Researcher: The target is the high-potential iron-sulfur protein from Oceanospirillum: MLLACTAPTIPFISSPVLAAFPVLKERDSAARALHYKADVRDVRHPKYQSGQNCANCQLFNFIDNGCVLFSSNSVSPNGWCQAWVKKV

The starting antibody Fv, with heavy (HC) and light (LC) chains each numbered sequentially, is: VH: EVQLQQPGPVLVKPGASVRMSCKASGYTFTSYSMNWVKQSHGKSLEWIGIISPARGLTKYNQKFKGKATLTVDTSSSTAYMELNSLTSEDSAVYYCTRLNIDSGGDVGLVYWGQGTSVTVSS VL: DVVLTQTPLSLPVNIGDQASISCKSTKSVVESNSANLIDWYLQKPGQSPQLLIYLLSNRASGVPDRFSGSGSGTDFTLKISRVEAEDLGVYYCFQLGAQFTFGSGTKLEIK

A model of the two together, with the target as the first chain:
């Protein structure tokens, strides 16, 4: 087995701009305020209904996994929060 | 303390465009989404749209798509709304308001600017 | 589309009266699972709106306990147990979420 690791050069190879939006963590302040779970299988909220997730939420942007409610984060597409609303 | 500063009244001609500002202070601008709300004289409040400043992500009320454009300048902590093709129906007070979502705090439109009155007249 | 209809449009009261304001939505609030995302705002004359109740029934910071919110399905209610002069103004319900929609407004005023 050949391990060929070339040290990356200092040059600007790729922009980390897309990596600047950390994934929302369940313990984050905004996540706790809206009862966010990163996986619908962990949701126990009484208003949760089967089939709901961030990916089919009206507030979700599939390009960057963004949500207008969580300004500086991406969300898990299979996650859920209390503010979930049906995509129209 | 959180403050949203909006300019005073403006008078504009029909067919023109206007861009109004909402200068934020007292918090990390990119951490909270900014909303815009229209209030015509003697009428209810209408939600125009929301912008997430960290990435410029927007969502609009369908009634205002093509009429309103929301932008931000993160270096100056300022949100902007531009209204185009103005008519008398656009005469109103326009508020910016910050959506608050924090555990231990209120959830909703907690902080409001004082509003900018726009008058469209011939 | 979500439409929030408030009744009454005008509610004349005496100081010390109990007041009740209704907000009714189209079925799409229920279909969107947005029924718990109802806020109430008060706009006093010459002022910007201020948050009173959020997420159906939680009082915002500094709001007296004479204000309460409740509701389910498509029917939501704001109650004021004893109206004071500082409570006068226009009350709006608001749905956070799919449509971000304000209600039609209810003016609380002195008889």
């Amino acid at each position: 087995m050949l391990l060929a690791c070339t040290a990356p050069t200092i040059p600007f190879i790729s922009s980390p701009v897309l990596a600047a939006f950390p994934v929302l963590k369940e313990r984050d302040s905004a996540a706790r305020a809206l009862h966010y779970k990163a996986d619908v299988r962990d949701v126990r909220h009484p208003k949760y209904q089967s089939g709901q997730n961030c990916a089919n939420c009206q507030l979700f942007n599939f390009i960057d996994n963004g949500c207008v409610l969580f300004s500086s984060n991406s969300v898990s597409p299979n996650g859920w929060c209390q503010a979930w609303v049906k995509k129209v | 303390e959180v403050q949203l500063q909006q300019p005073g009244p403006v008078l504009v001609k029909p067919g023109a465009s206007v861009r109004m500002s909402c200068k934020a202070s007292g918090y990390t601008f990119t951490s909270y989404s900014m909303n815009w709300v229209k209030q015509s004289h003697g009428k209810s409040l209408e939600w125009i749209g929301i912008i997430s400043p960290a990435r410029g992500l927007t969502k609009y009320n369908q009634k205002f798509k093509g009429k309103a454009t929301l932008t931000v300048d993160t270096s100056s902590s300022t949100a902007y709304m531009e209204l185009n093709s103005l008519t008398s129906e656009d005469s109103a007070v326009y508020y910016c308001t910050r959506l608050n979502i924090d555990s231990g705090g209120d959830v909703g439109l907690v902080y409001w600017g004082q509003g900018t009155s726009v008058t469209v007249s011939s | 589309d979500v439409v929030l209809t408030q009744t009454p449009l005008s509610l004349p009261v005496n100081i010390g009266d109990q007041a009740s304001i209704s907000c009714k939505s189209t079925k799409s609030v229920v279909e969107s699972n947005s029924a718990n995302l109802i806020d109430w705002y008060l706009q006093k004359p010459g002022q910007s709106p201020q948050l009173l109740i959020y997420l159906l029934s939680n009082r915002a910071s500094g709001v007296p306990d004479r204000f309460s919110g409740s509701g389910s399905g498509t029917d939501f209610t704001l109650k004021i147990s004893r109206v004071e002069a500082e409570d006068l103004g226009v009350y709006y319900c608001f749905q956070l979420g799919a449509q971000f929609t304000f209600g039609s407004g209810t003016k609380l005023e002195i008889k």

Modeller: All structures and binding effects here are predicted rather than measured, and may be mistaken.

Researcher: What happens with HC A to G at position 54 and LC V to E at 30?

Modeller: The pair is predicted to be harmless but no improvement, so the parent stays. In CDR-H2, glycine gives up alanine's packing against target S72 and only grazes F21 and S71. LC 30 makes no lasting contact either way.

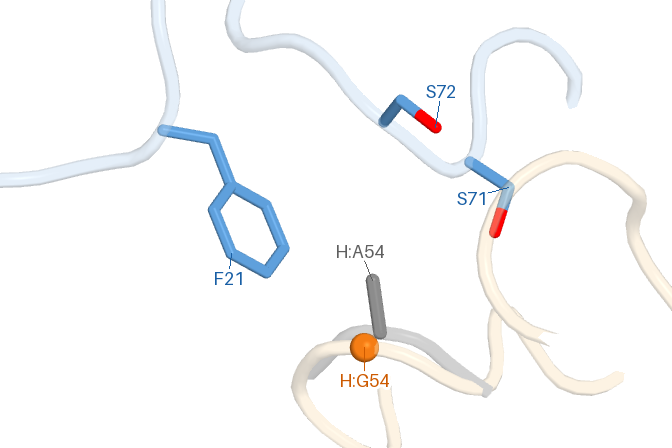
HC A to G at 54, old side chain gray and new orange, with target F21, S71 and S72 blue. Here and below, any dashes link polar atoms that lie close in one sampled model; some don't hold up in repeat predictions, and the text doesn't count them.

Researcher: And HC T to A at 30, I to V at 50 and L to M at 99?

Modeller: That design comes out behind in the prediction. Each position keeps its target partner, respectively S71, V68 and L69, but HC L57 loses target G66 and C67, suggesting a looser fit.

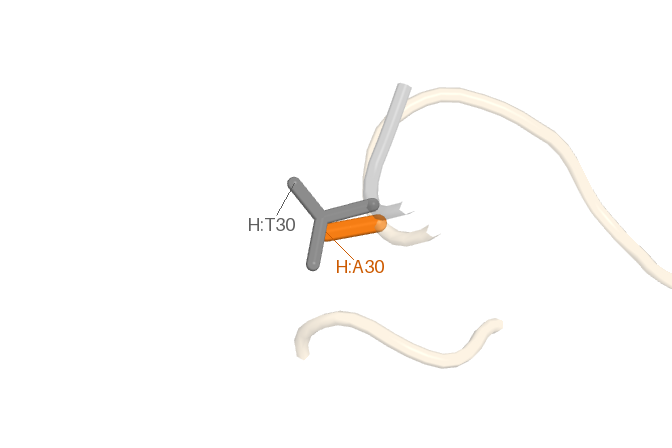
HC T to A at 30.

Researcher: What about HC Y to L at 32, HC P to H at 53 and LC N to I at 33?

Modeller: It is expected to be a weaker binder. HC L32 gains a backbone hydrogen bond to target S71, but isoleucine's nonpolar side chain cannot keep LC N33's bond to the target K47 backbone.

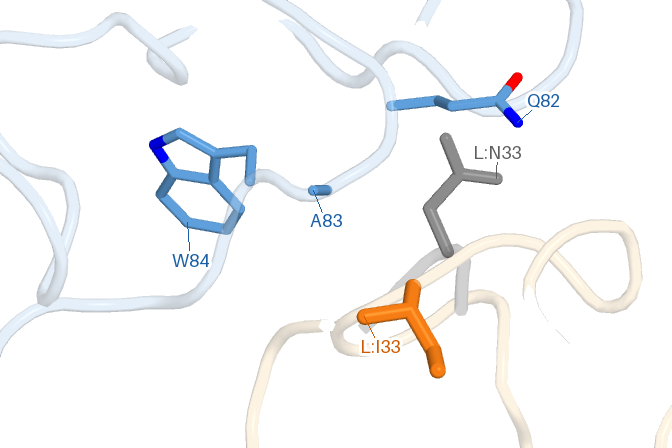
LC N to I at 33 near target Q82, A83 and W84, with the old binder overlaid on the new pose.

Researcher: How about HC A to G at 54, LC L to D at 56 and LC A to P at 98?

Modeller: This is predicted to boost binding and becomes the parent. In CDR-L2, aspartate forms a salt bridge with target K47, where leucine had no stable contact. Proline in CDR-L3 touches target V85 more lightly than alanine did. The charge pair is a plausible cause, though no design isolates it.

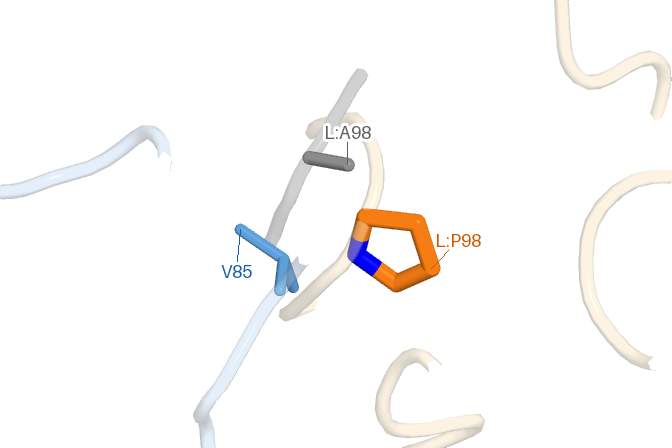
LC A to P at 98, beside target V85.

Researcher: And HC I to K at 50, LC N to R at 33 and LC G to S at 97?

Modeller: The design is far inferior by the score. No reliable bound structure emerges, so its contacts are unknown. HC I50 lay against target V68, and burying a charge there may be costly.

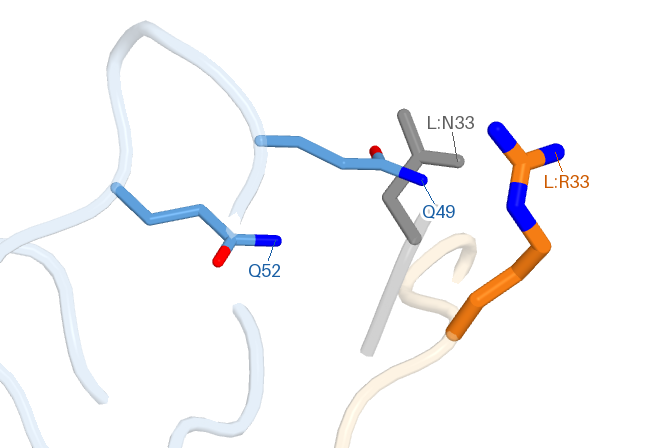
LC N to R at 33, with target Q49 and Q52.

Researcher: What do HC S to K at 31 and LC S to N at 34 do?

Modeller: Together they are predicted to be harmful. HC 31 stays peripheral. In CDR-L1, serine rested on target V85 and hydrogen-bonded to the K86 backbone; the larger asparagine does neither.

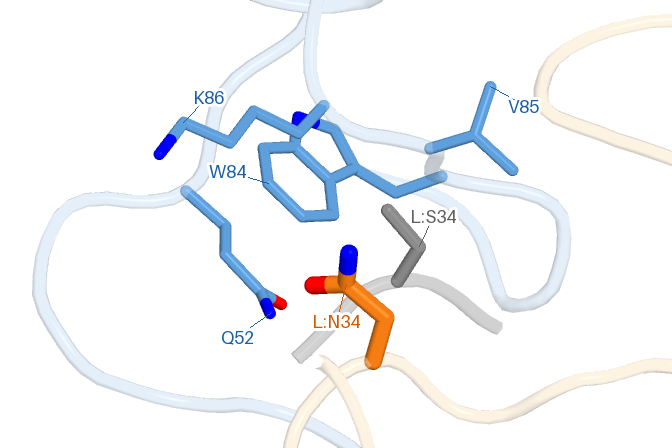
LC S to N at 34, with target Q52, W84, V85 and K86.

Researcher: Consider HC L to F at 99, HC D to L at 102 and LC L to W at 37.

Modeller: The prediction is about level, and the parent stays. Both CDR-H3 positions keep their contacts. Tryptophan additionally reaches target L34, but LC N33 loses contacts with target Q49 and Q52, perhaps cancelling the gain.

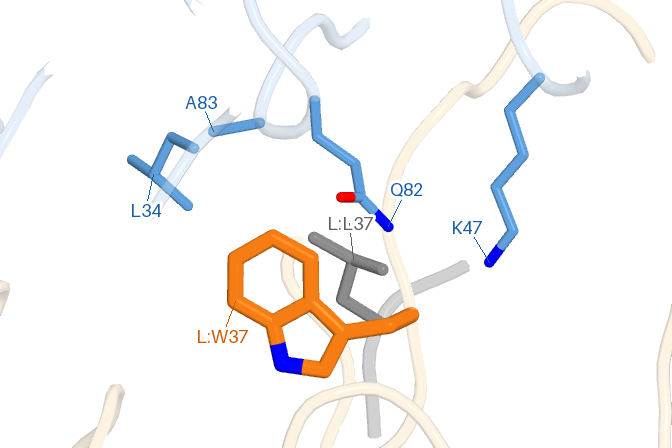
LC L to W at 37, with target L34, K47, Q82 and A83.

Researcher: What about HC S to N at 52, G to A at 54 and L to Y at 57?

Modeller: These are predicted to diminish binding sharply. Asparagine adds a hydrogen bond to target S71, but tyrosine loses leucine's packing against target G66 and C67. Enlarging all three residues may crowd CDR-H2.

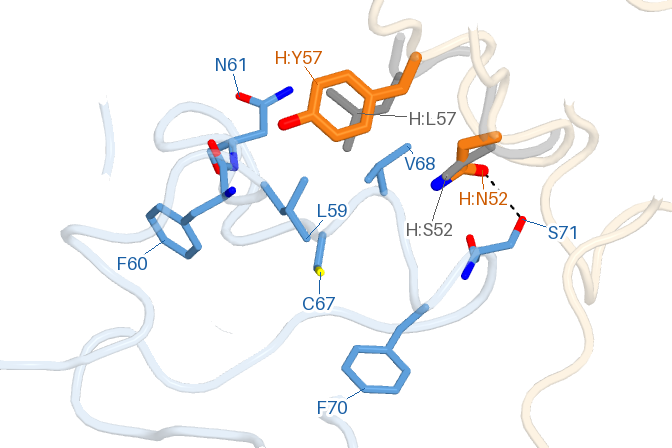
HC L to Y at 57 and S to N at 52, with target N61, C67, V68 and S71.

Researcher: And HC Y to T at 32, LC N to L at 33 and LC L to E at 37?

Modeller: It comes out behind in the prediction. Glutamate gains a salt bridge to target K47 but leaves A83, while LC L33 forfeits hydrogen bonds to target Q49 and Q52. The added charge pair apparently cannot compensate.

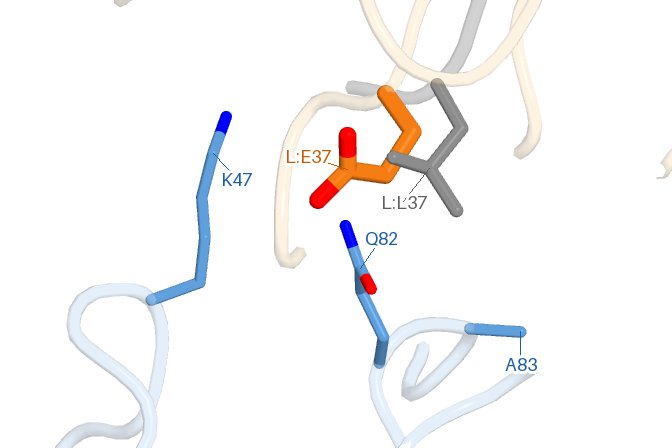
LC L to E at 37, with target K47, Q82 and A83.

Researcher: How do HC T to S at 30 and G to Y at 54 fare?

Modeller: A weaker binder is expected. Serine preserves the backbone bonds to target S71 and S72. Tyrosine only brushes the target around F21, seemingly adding bulk without useful packing.

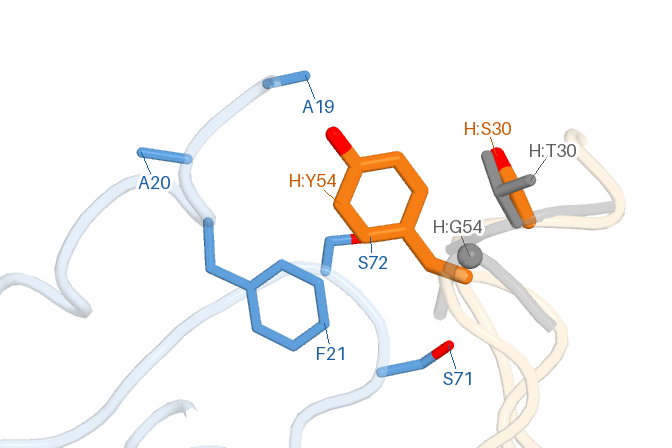
HC G to Y at 54 and T to S at 30, with target F21, S71 and S72.

Researcher: What about HC L to E at 57, LC V to E at 29 and LC A to P at 35?

Modeller: The design is superior by the score and becomes the parent. HC E57 still lies against target N61 and V68, and its polar tip now hydrogen-bonds to N61. Nearby, HC R55 gains a bond to the target C67 backbone. These gains may outweigh LC 35 losing target A83 and W84. LC 29 stays off the interface.

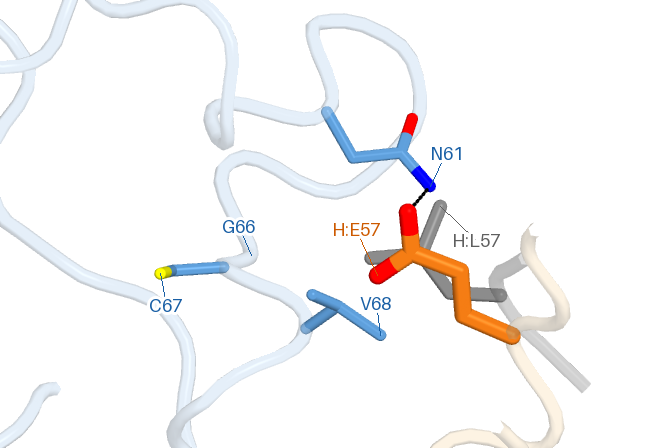
HC L to E at 57, with target N61, G66, C67 and V68.

Researcher: And HC T to A at 30, HC R to L at 55 and LC L to R at 37?

Modeller: They are predicted to be very harmful. Leucine cannot reproduce HC R55's salt bridge to target D64 or its bonds to the C67, F70 and N73 backbone. HC E57 also sits near target D64, suggesting repulsion. HC A30 keeps its backbone bonds, while LC R37 trades target A83 for a bond to Q82.

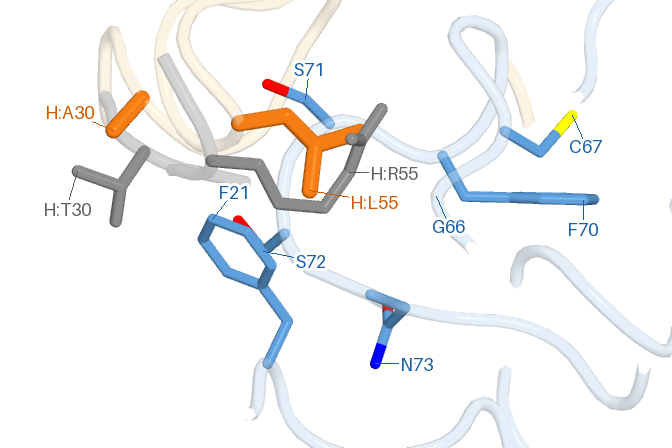
HC R to L at 55 and T to A at 30, with target F21, C67, F70, S71 and N73.

Researcher: What comes of HC S to T at 33 and LC S to E at 32?

Modeller: The pair is predicted to be helpful, giving a new parent. In CDR-H1, threonine, with its extra methyl, exchanges a hydrogen bond to the target V68 backbone for packing against S71. LC F100 gains target L69 as HC L99 loses it. LC 32 has no lasting contact before or after, and the replacements' shares cannot be separated.

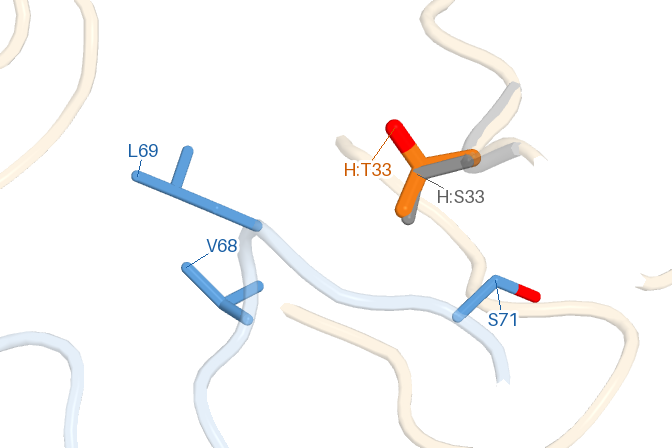
HC S to T at 33, with target V68, L69 and S71.

Researcher: How about HC S to A at 52, HC R to H at 55 and LC S to I at 34?

Modeller: That falls far behind in the prediction. Alanine keeps target S71, and isoleucine loses only faint contacts. Histidine, shorter than arginine and mostly neutral, loses target D64 and N73, probably the larger cost.

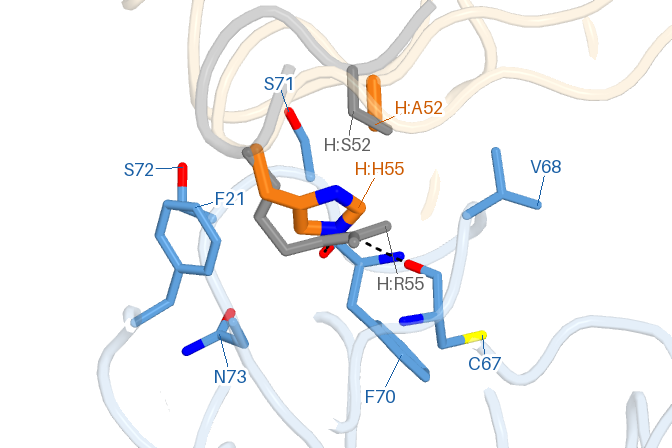
HC R to H at 55 and S to A at 52, with target F21, C67, F70, S71 and N73.

Researcher: And HC Y to Q at 32, HC R to K at 55 and LC G to I at 97?

Modeller: It is expected to be a much weaker binder. Lysine keeps the positive charge and the bonds to the target backbone, yet misses D64, suggesting that arginine's reach and shape matter. Isoleucine's new packing against target L59, A83 and V85 does not rescue the design, and HC 32 remains marginal.

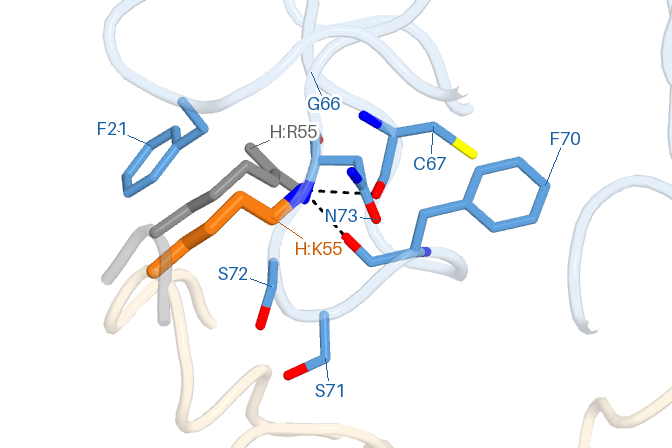
HC R to K at 55, with target F21, C67, F70, S71 and N73.

Researcher: What about HC S to N at 52, HC I to F at 101 and LC N to D at 33?

Modeller: By the score, it is greatly inferior. Phenylalanine keeps target A30, L34 and L69, and LC 33 still only skims the surface. Asparagine gains hydrogen bonds, but HC T30 and G54 lose theirs to target S71, so it may displace its neighbours.

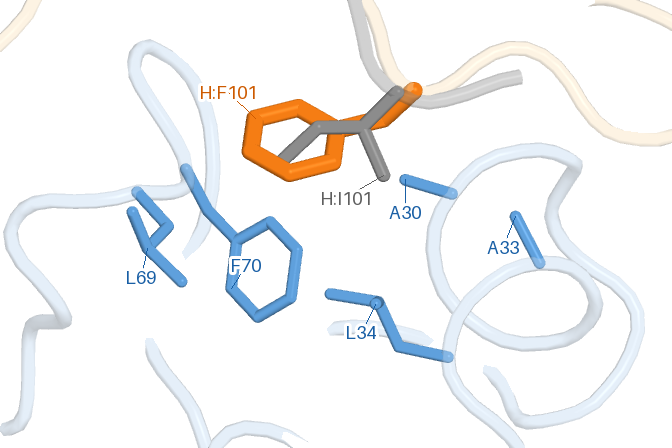
HC I to F at 101, with target A30, L34 and L69.

Researcher: Consider HC T to Y at 33, I to A at 101 and S to N at 103.

Modeller: Predicted binding is strongly diminished. With no trustworthy pose, reasons are tentative: tyrosine may crowd target S71, alanine may underfill the hydrophobic patch at target L34, and asparagine may disturb serine's bonds to target S29 and R32.

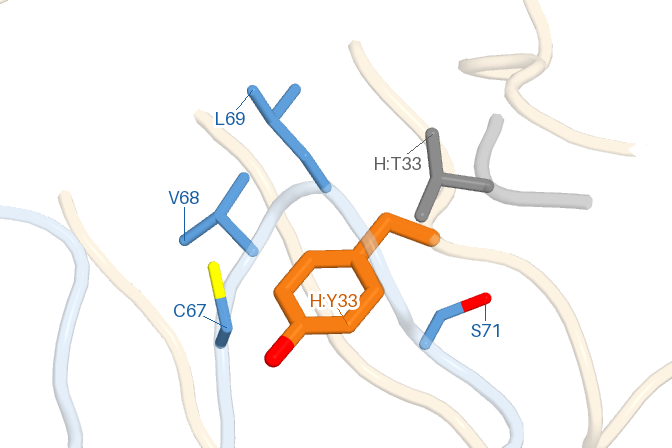
HC T to Y at 33, with target C67, V68, L69 and S71.

Researcher: And HC T to S at 33, HC E to L at 57 and LC P to A at 98?

Modeller: Restoring these starting residues comes out far behind in the prediction. Serine regains its bond to target V68, but leucine cannot hydrogen-bond to target N61, and alanine only grazes target V85. HC R55 also loses bonds to target C67 and S71, suggesting it depends on its surroundings.

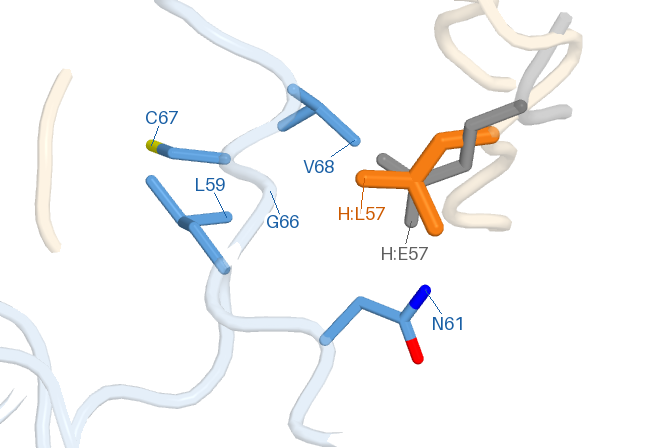
HC E to L at 57, with target N61, C67 and V68.

Researcher: Which design is best overall?

Modeller: The current parent, expected to be a far stronger binder than the start, with a confidently modelled interface. It carries HC T33, G54 and E57, and LC E29, E32, P35, D56 and P98: VH: EVQLQQPGPVLVKPGASVRMSCKASGYTFTSYTMNWVKQSHGKSLEWIGIISPGRGETKYNQKFKGKATLTVDTSSSTAYMELNSLTSEDSAVYYCTRLNIDSGGDVGLVYWGQGTSVTVSS VL: DVVLTQTPLSLPVNIGDQASISCKSTKSEVEENSPNLIDWYLQKPGQSPQLLIYLDSNRASGVPDRFSGSGSGTDFTLKISRVEAEDLGVYYCFQLGPQFTFGSGTKLEIK

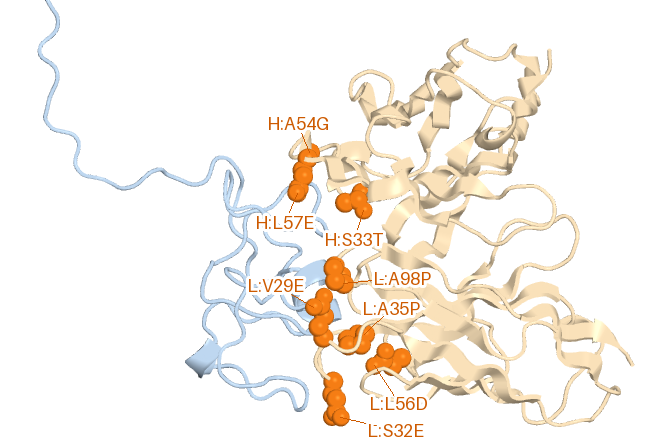
The final complex, target pale blue and binder pale orange, with side chains that differ from the start as orange spheres.

Researcher: What does this target want from a binder?

Modeller: The predictions favor arginine at HC 55, pairing with target D64 and bonding to the adjoining loop's backbone. Around it they favor compact HC T33, S52 and G54 against target S71, and HC E57 bonding to target N61. Hydrophobic HC I50 and I101 cover target V68 and the A30, L34 and L69 patch, while small, polar HC S103 meets target S29 and R32. Acidic LC D56 pairs with target K47, and nonpolar LC L37 and P98 cover target A83 and V85.

They disfavor replacing HC R55, even with lysine, enlarging HC 52 or 54, and putting a charge at HC 50. Because the replacements come in groups, each preference remains an inference.